Scientist: The target is the BrnT family toxin from Acidobacteriaceae, and the binder is a nanobody.
Target sequence: MFDWDEANISHIARHDITPEEAEHVLLNDPLELMVQIHGDEERVLHVGATKALRYLVVLTTWREERLRVVTAYEAPRALRLKYIQGQRRQ
Starting nanobody, residues numbered straight along the chain: QVQLQESGGGLVMTGGSLRLSCAVSGRSYSLSRMAWFRQAPGKEREFVSGMNGLSGKTYSADSVKDRFTISRDKTKNTVYLQMNSLKPEDTAVYYCAAVRYYNGGGYGDPNEYDYWGQGTQVTVSS

Backbone model:
């Protein structure tokens, strides 16, 4: 399902984010925005919360049927608020 | 790139059961949300049940939550709606819907879905 390797694990660790935190965001109804297509890759920006109520952006791409986290970082305030507003509409 | 085809509709007696199928062709693994909607004559399309494509978590309208279950078989690329304890009020055309990128609306907003099947008729007789 998820495509983890040393490269992307170490990349998100620069923002003090673990694979488990990124996966929690992805698995719990994140806000999703199509950001940009690079070459033949589609990228999706996800906004959501960890169990500890950290609000993250998690950027992903599909490699066949495996979902790869490209990067993750703390959500800017505007995206966090948009996510929270979307949760109230569900 | 993604196409949806419903099947399994028909005539059924009150209290009966029916299972609808939605065959998904194309890149089904990239669908973020999947849902069933229904539309009775003269009424607006309404949400029945939906599913998060990655987590598998499900959501249903209050009117059906005890009777209808959405599910998916990833190996067959098929989404199902199991309908139990059917009532005449459930008579409608049932639509399968999906989207690749969830844009902040709720599961019940038909404008959030980009892909739609053609529908399958369910008729519940007294």
């Amino acid at each position: 399902m998820f495509d983890w390797d040393e490269a992307n694990i170490s990349h998100i660790a620069r923002h003090d984010i673990t694979p488990e935190e990124a996966e929690h965001v992805l698995l719990n109804d994140p806000l999703e925005l199509m950001v940009q297509i690079h070459g033949d890759e589609e990228r999706v920006l996800h906004v959501g919360a960890t169990k500890a109520l950290r609000y993250l952006v998690v950027l992903t791409t599909w490699r066949e049927e495996r979902l790869r986290v490209v990067t993750a970082y703390e959500a800017p305030r505007a995206l966090r608020l948009k996510y929270i507003q979307g949760q109230r509409r569900q | 790139q993604v196409q949806l085809q419903e099947s399994g509709g028909g005539l059924v007696m009150t209290g009966g059961s029916l299972r609808l199928s939605c065959a998904v062709s194309g890149r089904s693994y990239s669908l973020s949300r999947m849902a069933w909607f229904r539309q009775a004559p003269g009424k607006e399309r309404e949400f029945v049940s939906g599913m998060n494509g990655l987590s598998g978590k499900t959501y249903s309208a209050d009117s059906v939550k005890d009777r209808f279950t959405i599910s998916r078989d990833k190996t067959k690329n098929t989404v199902y709606l199991q309908m139990n304890s059917l009532k005449p009020e459930d008579t409608a055309v049932y639509y399968c819907a999906a989207v690749r990128y969830y844009n902040g609306g709720g599961y019940g907003d038909p404008n959030e879905y980009d892909y739609w099947g053609q529908g399958t008729q369910v008729t519940v007789s007294s």

Colleague: Everything said here about structure or binding strength comes from computation; none of it has been measured.

Scientist: The first mutant is Y29I/Y101E, with one swap in CDR1 and one in CDR3. What do the two tyrosines touch?

Colleague: Tyr29 lies against the target's Trp62, Glu64 and Glu65, and its side chain hydrogen-bonds to the backbone of Glu64. Tyr101 covers Met34 and Val44 and hydrogen-bonds to Glu42. The double mutant is predicted to impair binding severely, so the working design is still the starting one. Neither new side chain can be placed reliably. A charged Glu101 probably makes a poor substitute for an aromatic ring over Met34 and Val44, though the two swaps can't be separated.

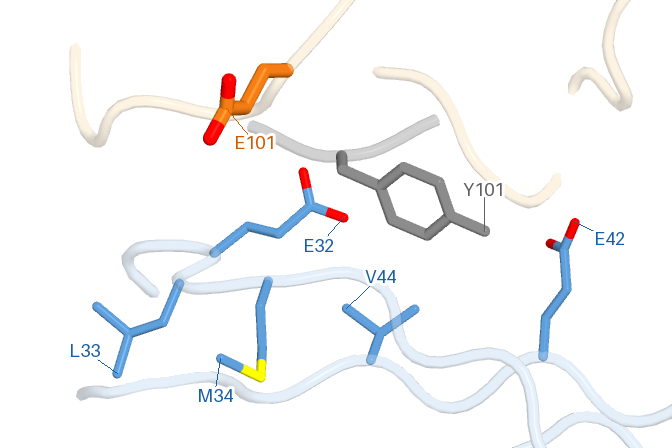
Y101E near target residues Met34, Glu42 and Val44, with the old side chain in gray, the new one in orange and the target in blue. Throughout, dashed lines are the polar contacts of just the one model drawn; the text counts only contacts that most of the models share.

Scientist: Next is N103F/G104A, both in CDR3. What is there beforehand?

Colleague: Asn103 makes only slight contact with the target's Leu31, Glu32 and Leu33, while the backbone of Gly104 hydrogen-bonds to Arg89. With both swaps, predicted affinity increases, and this mutant becomes the working design. Phe103 now pairs backbone to backbone with Glu32, and Ala104 keeps the bond to Arg89. Nearby, Tyr101 gains a backbone pairing with Met34 but leaves Val44. A large nonpolar side chain may suit the neighborhood of Leu31 and Leu33, but the contacts don't show which swap helps.

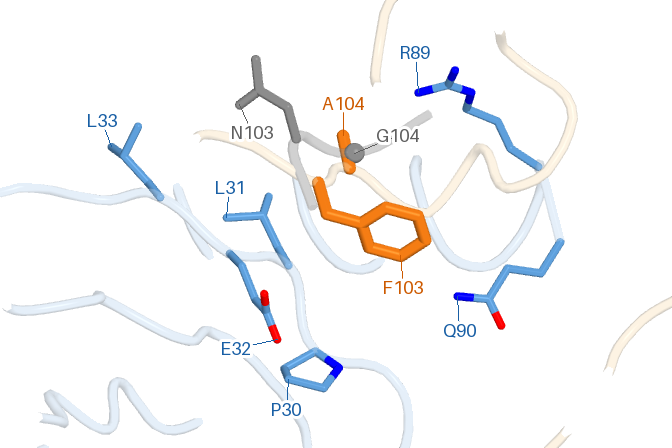
N103F and G104A beside target residues Leu31, Glu32, Leu33 and Arg89.

Scientist: What about Y102D/G106Q, also in CDR3?

Colleague: In the working design, Tyr102 rests on the target's Leu33 and Lys82 and hydrogen-bonds to Lys82. Gly106 only grazes Arg89. The mutant is expected to be a much weaker binder, and it is dropped. The model settles on no dependable position for Asp102 or Gln106. One plausible cause is that the small, charged Asp can't replace the tyrosine ring against Leu33.

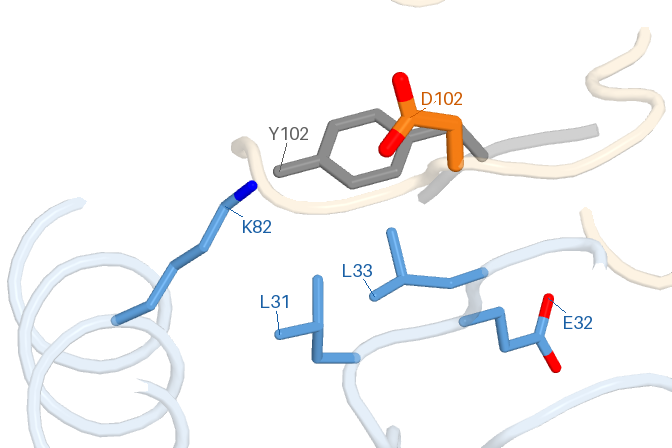
Y102D beside target residues Leu33 and Lys82.

Scientist: Then a single swap in CDR1, S30E. What does the serine do?

Colleague: Ser30 sits against the target's Trp62. The swap is predicted to improve binding, so Glu30 joins the working design. It touches the same tryptophan, and its longer side chain may simply cover more of it. Tyr101 also shifts: it gains Val35 and a hydrogen bond to Glu42, and gives up Met34.

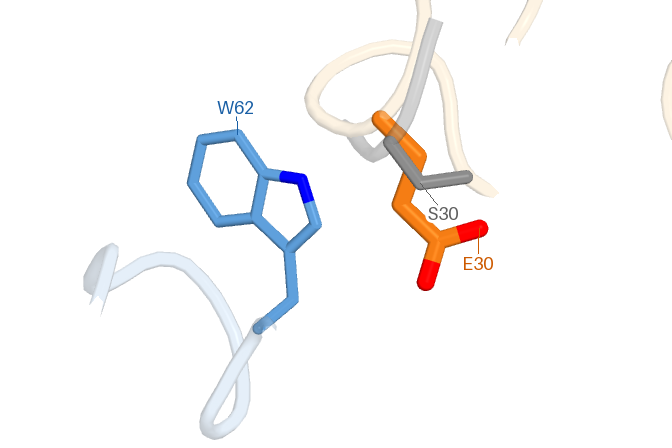
S30E beside target residue Trp62.

Scientist: L54G takes a side chain away from CDR2. What was it touching?

Colleague: Leu54 reaches a greasy patch of the target made of Phe2, Leu26, Leu27 and Leu67. Without it, predicted affinity decreases sharply, and the working design keeps its leucine. Gly54 has no well-defined placement in the model. The likely reason is that glycine has no side chain to cover those nonpolar residues.

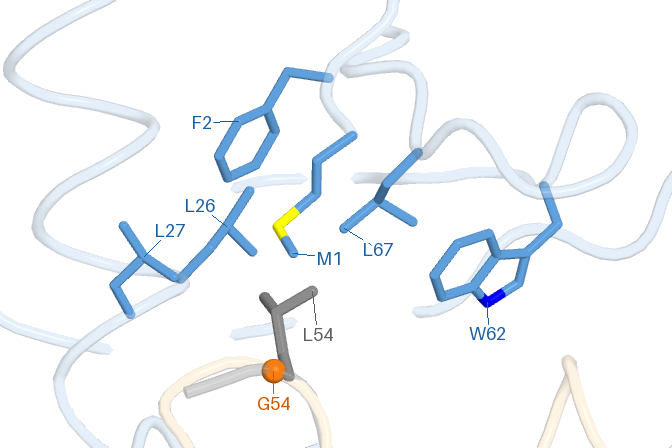
L54G, with the mutant laid onto the earlier design's pose, near target residues Phe2, Leu26, Leu27 and Leu67.

Scientist: And its neighbor, S55G?

Colleague: Ser55 touches the target's Leu27. This mutant too is predicted to impair binding by a wide margin, so Ser55 stays. Gly55 makes no lasting contact, while Leu54 picks up Trp62. Losing one small contact hardly accounts for so large a drop. Glycine's extra flexibility might contribute, but the contacts can't confirm it.

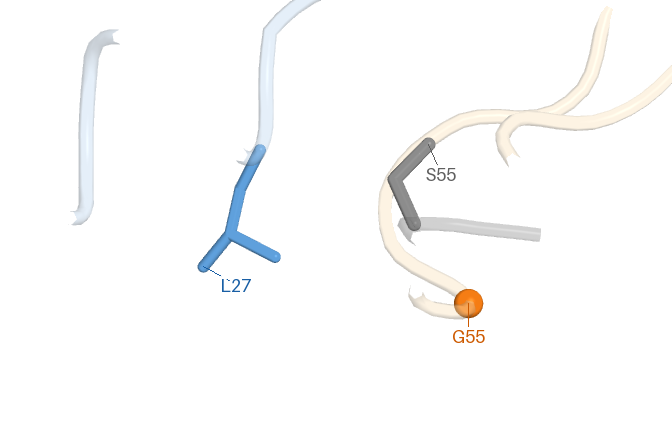
S55G beside target residue Leu27.

Scientist: Y29W/N52L trades one aromatic for another in CDR1 and a polar residue for a greasy one in CDR2. How does it compare?

Colleague: Beforehand, Tyr29 has its contacts with the target's Trp62, Glu64 and Glu65, and Asn52 hydrogen-bonds to Asp29. The pair of swaps is expected to give a far weaker binder, and the working design is unchanged. Trp29 reproduces all of the tyrosine's contacts, including the hydrogen bond. Leu52 lies against Asp29 without bonding to it, a poor match of nonpolar with charged. Other contacts go too, including the salt bridge from Arg33 to Glu32, so the blame can't be fixed on one swap.

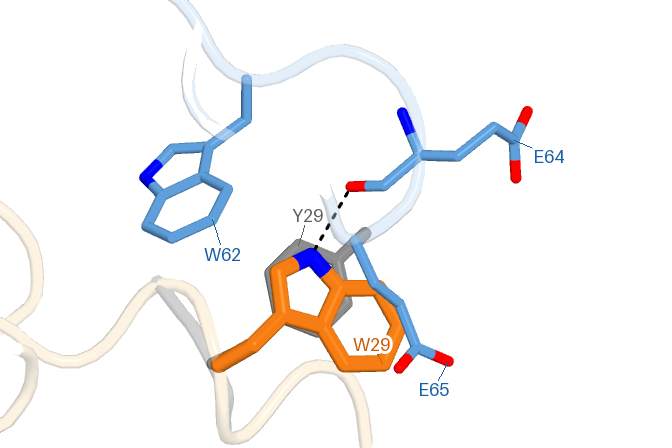
Y29W beside target residues Trp62, Glu64 and Glu65.

Scientist: Y29E/S32N keeps both changes in CDR1. What happens there?

Colleague: Tyr29 starts with the same contacts as before, and Ser32 hydrogen-bonds to the target's Glu32. Predicted affinity decreases greatly, and the mutant is set aside. Asn32 keeps the hydrogen bond and also rests on Glu32. Glu29, however, ends up close to Glu65, and repulsion between the two negative charges is a reasonable suspect.

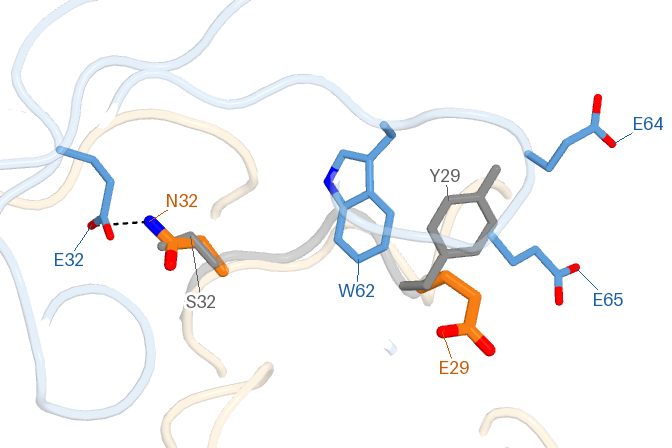
Y29E and S32N near target residues Glu32, Trp62, Glu64 and Glu65.

Scientist: Back in CDR3, Y102A/F103L shrinks two neighbors. What do they hold?

Colleague: Tyr102 covers the target's Leu33, and Phe103 pairs with Glu32 through its backbone. Together the swaps are predicted to impair binding strongly, so both aromatics remain. Ala102 makes a backbone hydrogen bond to Glu32, but Leu103 has little more than a passing touch on Leu31. Arg33 loses its salt bridge to Glu32, and Tyr101 its hydrogen bond to Glu42. The loss of two aromatic rings probably matters, without showing which matters more.

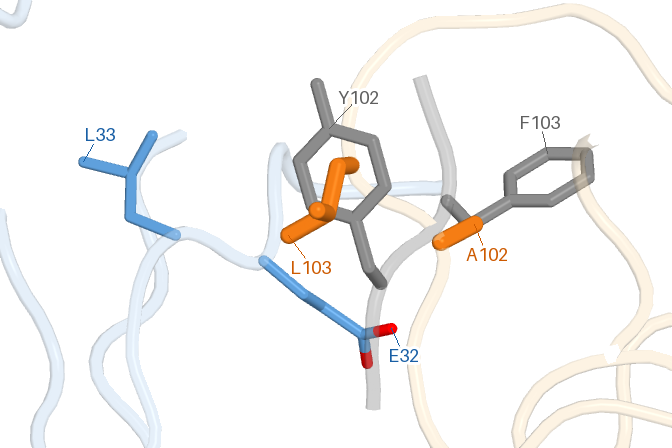
Y102A and F103L beside target residues Glu32 and Leu33, with the old binder laid onto the new pose.

Scientist: Y102L changes that first position alone. Is a greasy side chain enough?

Colleague: The tyrosine's contact is again Leu33 of the target. The mutant is expected to be a weaker binder, though the drop is less severe than with the double swap, and Tyr102 stays. Leu102 still covers Leu33 and even pairs with Glu32 through its backbone. Meanwhile Tyr101 lets go of Glu42. Leucine lacks tyrosine's ring and hydroxyl, so something beyond plain greasiness seems useful here.

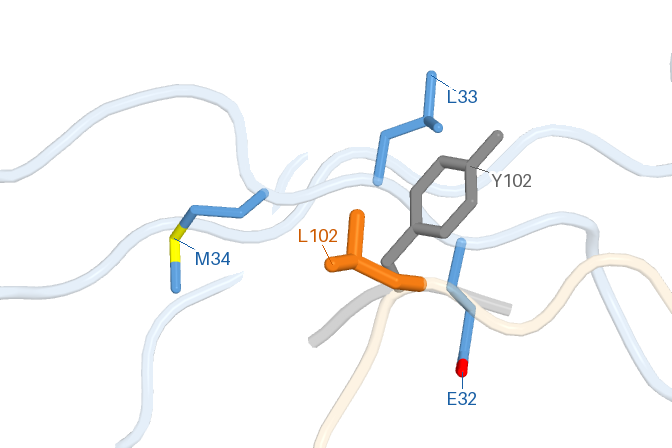
Y102L beside target residues Glu32, Leu33 and Met34.

Scientist: E30S/Y102S puts the original serine back at 30 and places another at 102. What changes?

Colleague: Glu30 lies on the target's Trp62 and Tyr102 on Leu33. The mutant is predicted to impair binding heavily, and the working design holds. Ser30 still touches Trp62. Ser102 forms a backbone hydrogen bond to Glu32, and Phe103 moves onto Leu33. Arg33 loses its salt bridges to Asp29 and Glu32. Serine is small and polar, a likely poor replacement for the ring at 102, but the swap at 30 may share the blame.

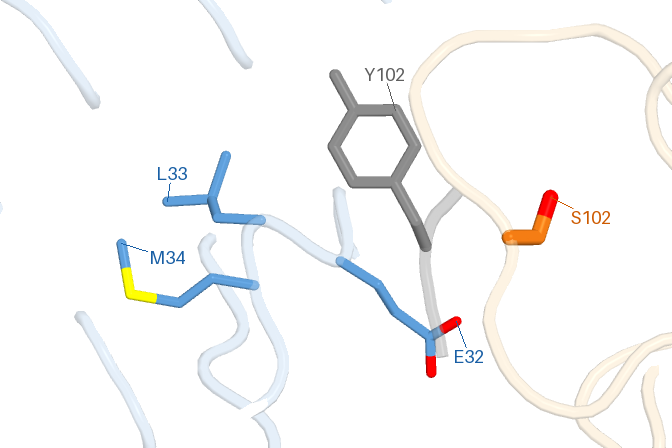
Y102S beside target residues Glu32, Leu33 and Met34.

Scientist: S32R/G105D adds a positive charge in CDR1 and a negative one in CDR3. What are the old contacts?

Colleague: Ser32 hydrogen-bonds to the target's Glu32, while Gly105 brushes Leu31, Gly86, Arg89 and Gln90. Predicted affinity drops a long way, and neither swap is kept. Neither new residue has a trustworthy position. Charge alone would favor an arginine near Glu32, so its much greater size may be the trouble, but that is only a guess.

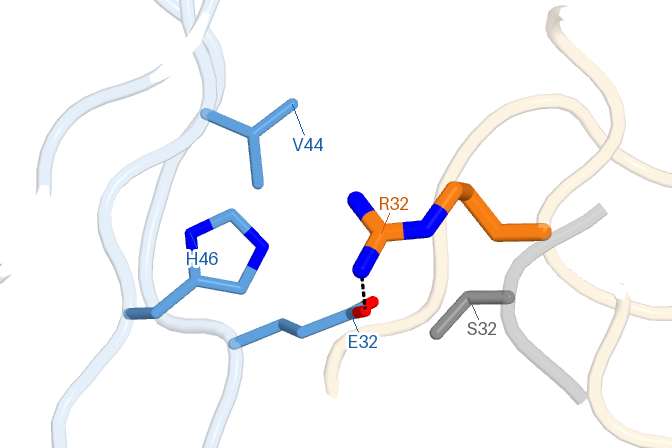
S32R near target residues Glu32, Val44 and His46.

Scientist: E30F/A104L makes both positions greasier. Does that matter?

Colleague: Glu30 touches the target's Trp62, and the backbone of Ala104 hydrogen-bonds to Arg89. The prediction is essentially level with the working design, which therefore stays as it is. Phe30 still covers Trp62, and Leu104 keeps the backbone bond. With those contacts preserved, an even result makes sense.

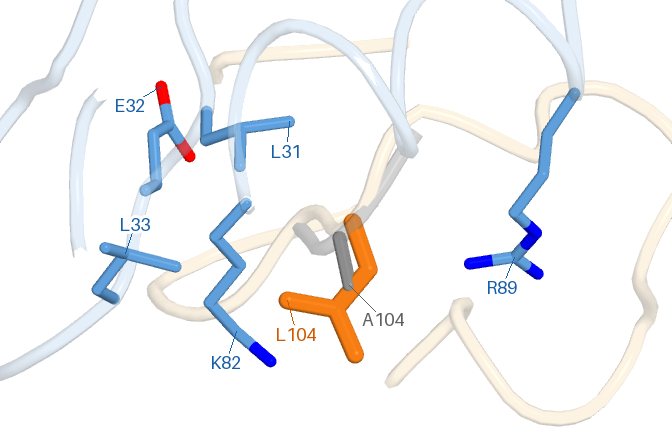
A104L near target residues Leu31, Glu32, Leu33, Lys82 and Arg89.

Scientist: What if position 104 becomes acidic, as A104D?

Colleague: Ala104 again starts with its backbone bond to the target's Arg89. This single swap is expected to produce a much weaker binder, so the alanine remains. Asp104 loses that bond and merely skims Leu31 and Gly86. Arg33 also loses its salt bridge to Glu32, and Tyr102 its hold on Leu33. A negative charge beside nonpolar Leu31 is probably a poor fit.

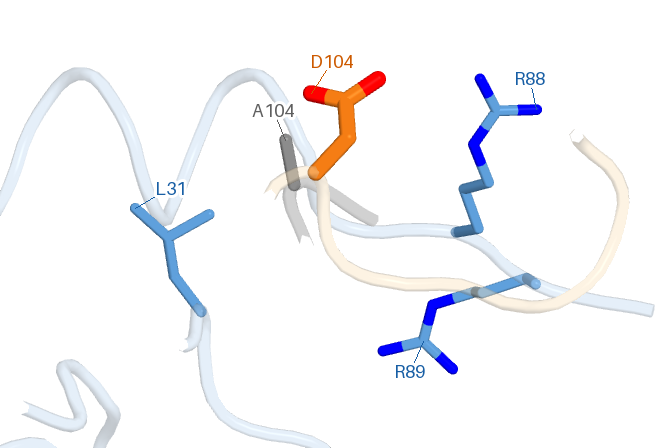
A104D near target residues Leu31, Arg88 and Arg89.

Scientist: R33F replaces a charged CDR1 residue with an aromatic one. What is Arg33 doing?

Colleague: It forms salt bridges with the target's Asp29 and Glu32, and its side chain hydrogen-bonds to the backbone of Pro30. The swap is predicted to impair binding drastically, and Arg33 is retained. Phe33 can't be positioned with any certainty. Phenylalanine has no positive charge to offer the two acids, which is the likeliest explanation.

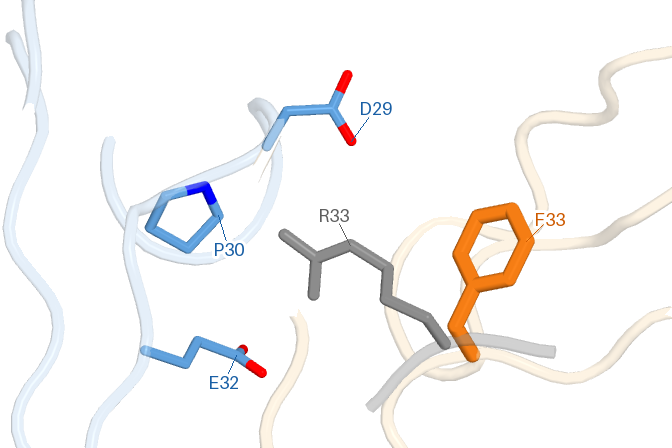
R33F beside target residues Asp29, Pro30 and Glu32.

Scientist: S32H/R100K pairs a CDR1 swap with a charge-preserving one in CDR3. Is the charge enough?

Colleague: Ser32 hydrogen-bonds to the target's Glu32, and Arg100 forms a salt bridge with Glu42. Predicted affinity falls far below that of the working design, which doesn't change. His32 keeps its hydrogen bond and also lies on Glu32. Lys100 has just a faint contact with Glu42, so the weakened charge pairing may explain the loss, although His32 could contribute.

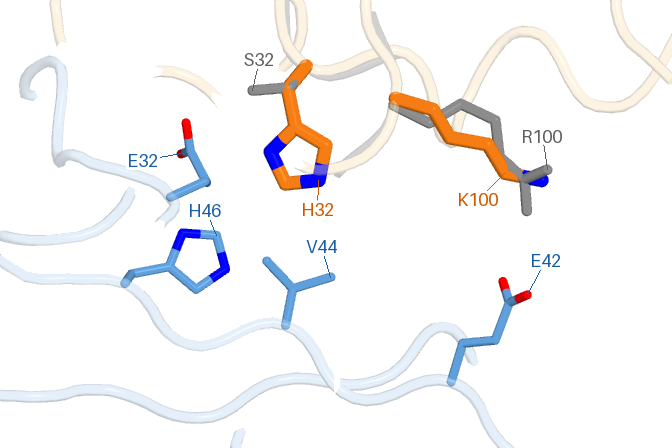
S32H and R100K near target residues Glu32, Glu42, Val44 and His46.

Scientist: G105F/E112L brings two greasy side chains into CDR3. What do they replace?

Colleague: Gly105 lightly brushes the target's Leu31, Gly86, Arg89 and Gln90, while Glu112 forms a salt bridge with Arg89. The mutant is predicted to improve binding and becomes the working design. Phe105 settles against Leu31, Tyr83, Gly86 and Gln87, and Phe103 now covers Glu32 and Leu33. Leu112 has no lasting contact. Arg33 loses Asp29, and Asn52 its bond to the same residue. The new aromatic surface probably outweighs these losses, but the swaps weren't separated.

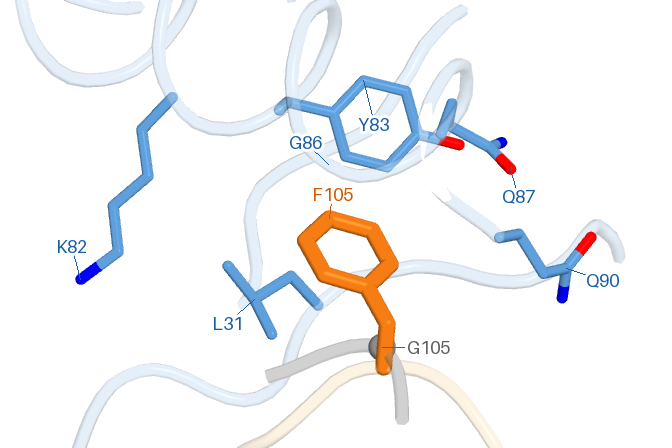
G105F beside target residues Leu31, Tyr83, Gly86 and Gln87.

Scientist: S55D/Y101K puts opposite charges in CDR2 and CDR3. What is at stake?

Colleague: Ser55 touches the target's Leu27. Tyr101 covers Val35 and Val44 and hydrogen-bonds to Glu42. The mutant is expected to bind far more weakly, and it goes no further. The model gives no dependable position for either charged residue. Both swaps set a charge against nonpolar neighbors, a plausible shared problem.

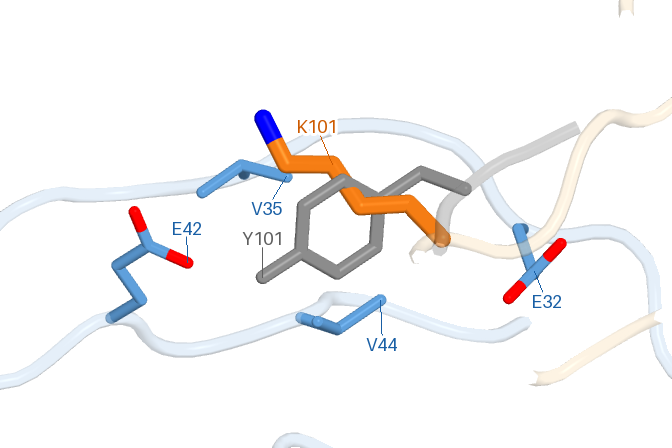
Y101K, with the mutant laid onto the earlier design's pose, near target residues Val35, Glu42 and Val44.

Scientist: And Y101F/A104S, which keeps a ring at 101?

Colleague: Tyr101 has the contacts just described, and Ala104 now only skims the target's Leu31 and Glu32. Predicted affinity is practically unchanged, so the working design keeps Tyr101 and Ala104. Phe101 covers Val35, Glu42 and Val44 without the hydrogen bond, and Ser104 stays close to Leu31. Keeping the ring seems to preserve most of what matters at 101.

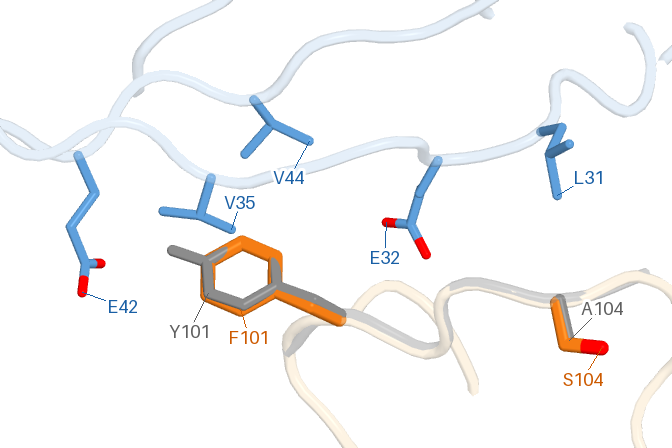
Y101F and A104S near target residues Leu31, Glu32, Val35, Glu42 and Val44.

Scientist: So which design comes out on top?

Colleague: The one carrying S30E, N103F, G104A, G105F and E112L. It is predicted to bind far more strongly than the starting nanobody.
Final design: QVQLQESGGGLVMTGGSLRLSCAVSGRSYELSRMAWFRQAPGKEREFVSGMNGLSGKTYSADSVKDRFTISRDKTKNTVYLQMNSLKPEDTAVYYCAAVRYYFAFGYGDPNLYDYWGQGTQVTVSS

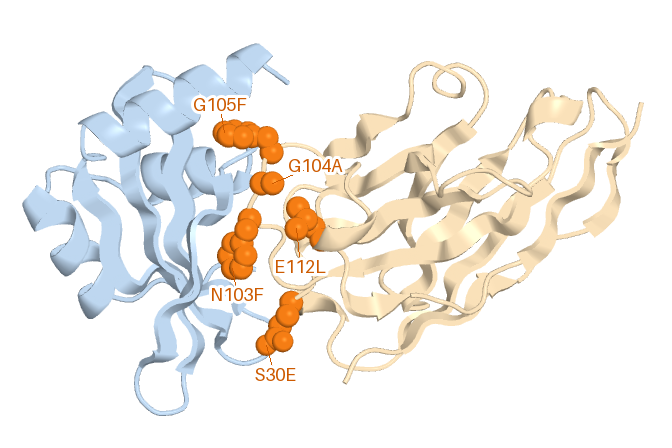
The whole final complex, with the target in pale blue, the binder in pale orange and the side chains that differ from the start as orange spheres.

Scientist: What does this target want from a binder?

Colleague: The predictions favor aromatic residues in CDR3 along the strand from Leu31 to Val35. At 101, a tyrosine or phenylalanine ring serves, while mutants with a charge there do badly. At 102, tyrosine is preferred: leucine alone is worse, and Asp, Ala and Ser fail in double mutants. Phe103 and Phe105 belong to improved designs, with Phe105 reaching the helix at Tyr83, Gly86 and Gln87, but each arrived with a partner. Position 104 tolerates small or greasy residues, not Asp.

In CDR2, Leu54 should stay to fill the patch of Leu26, Leu27 and Leu67, and Ser55 beside it should stay too, even though its contact looks minor.

The target's acids call for positive charge. Arg33 faces Glu32, and replacing it with Phe is very costly. Arg100 faces Glu42, and Lys looks like a poor stand-in, though it was only tried alongside S32H.

In CDR1, position 30 favors a side chain larger than serine over Trp62, with Glu and perhaps Phe serving. Tyr29 is best kept, and an acid there would sit near Glu65. Ser32 is also the safe choice, since every mutant with a bulkier residue there does badly, always with a second swap present.

Above all, avoid acids beside Glu65 or the greasy patches, and avoid trimming the side chains that cover those patches.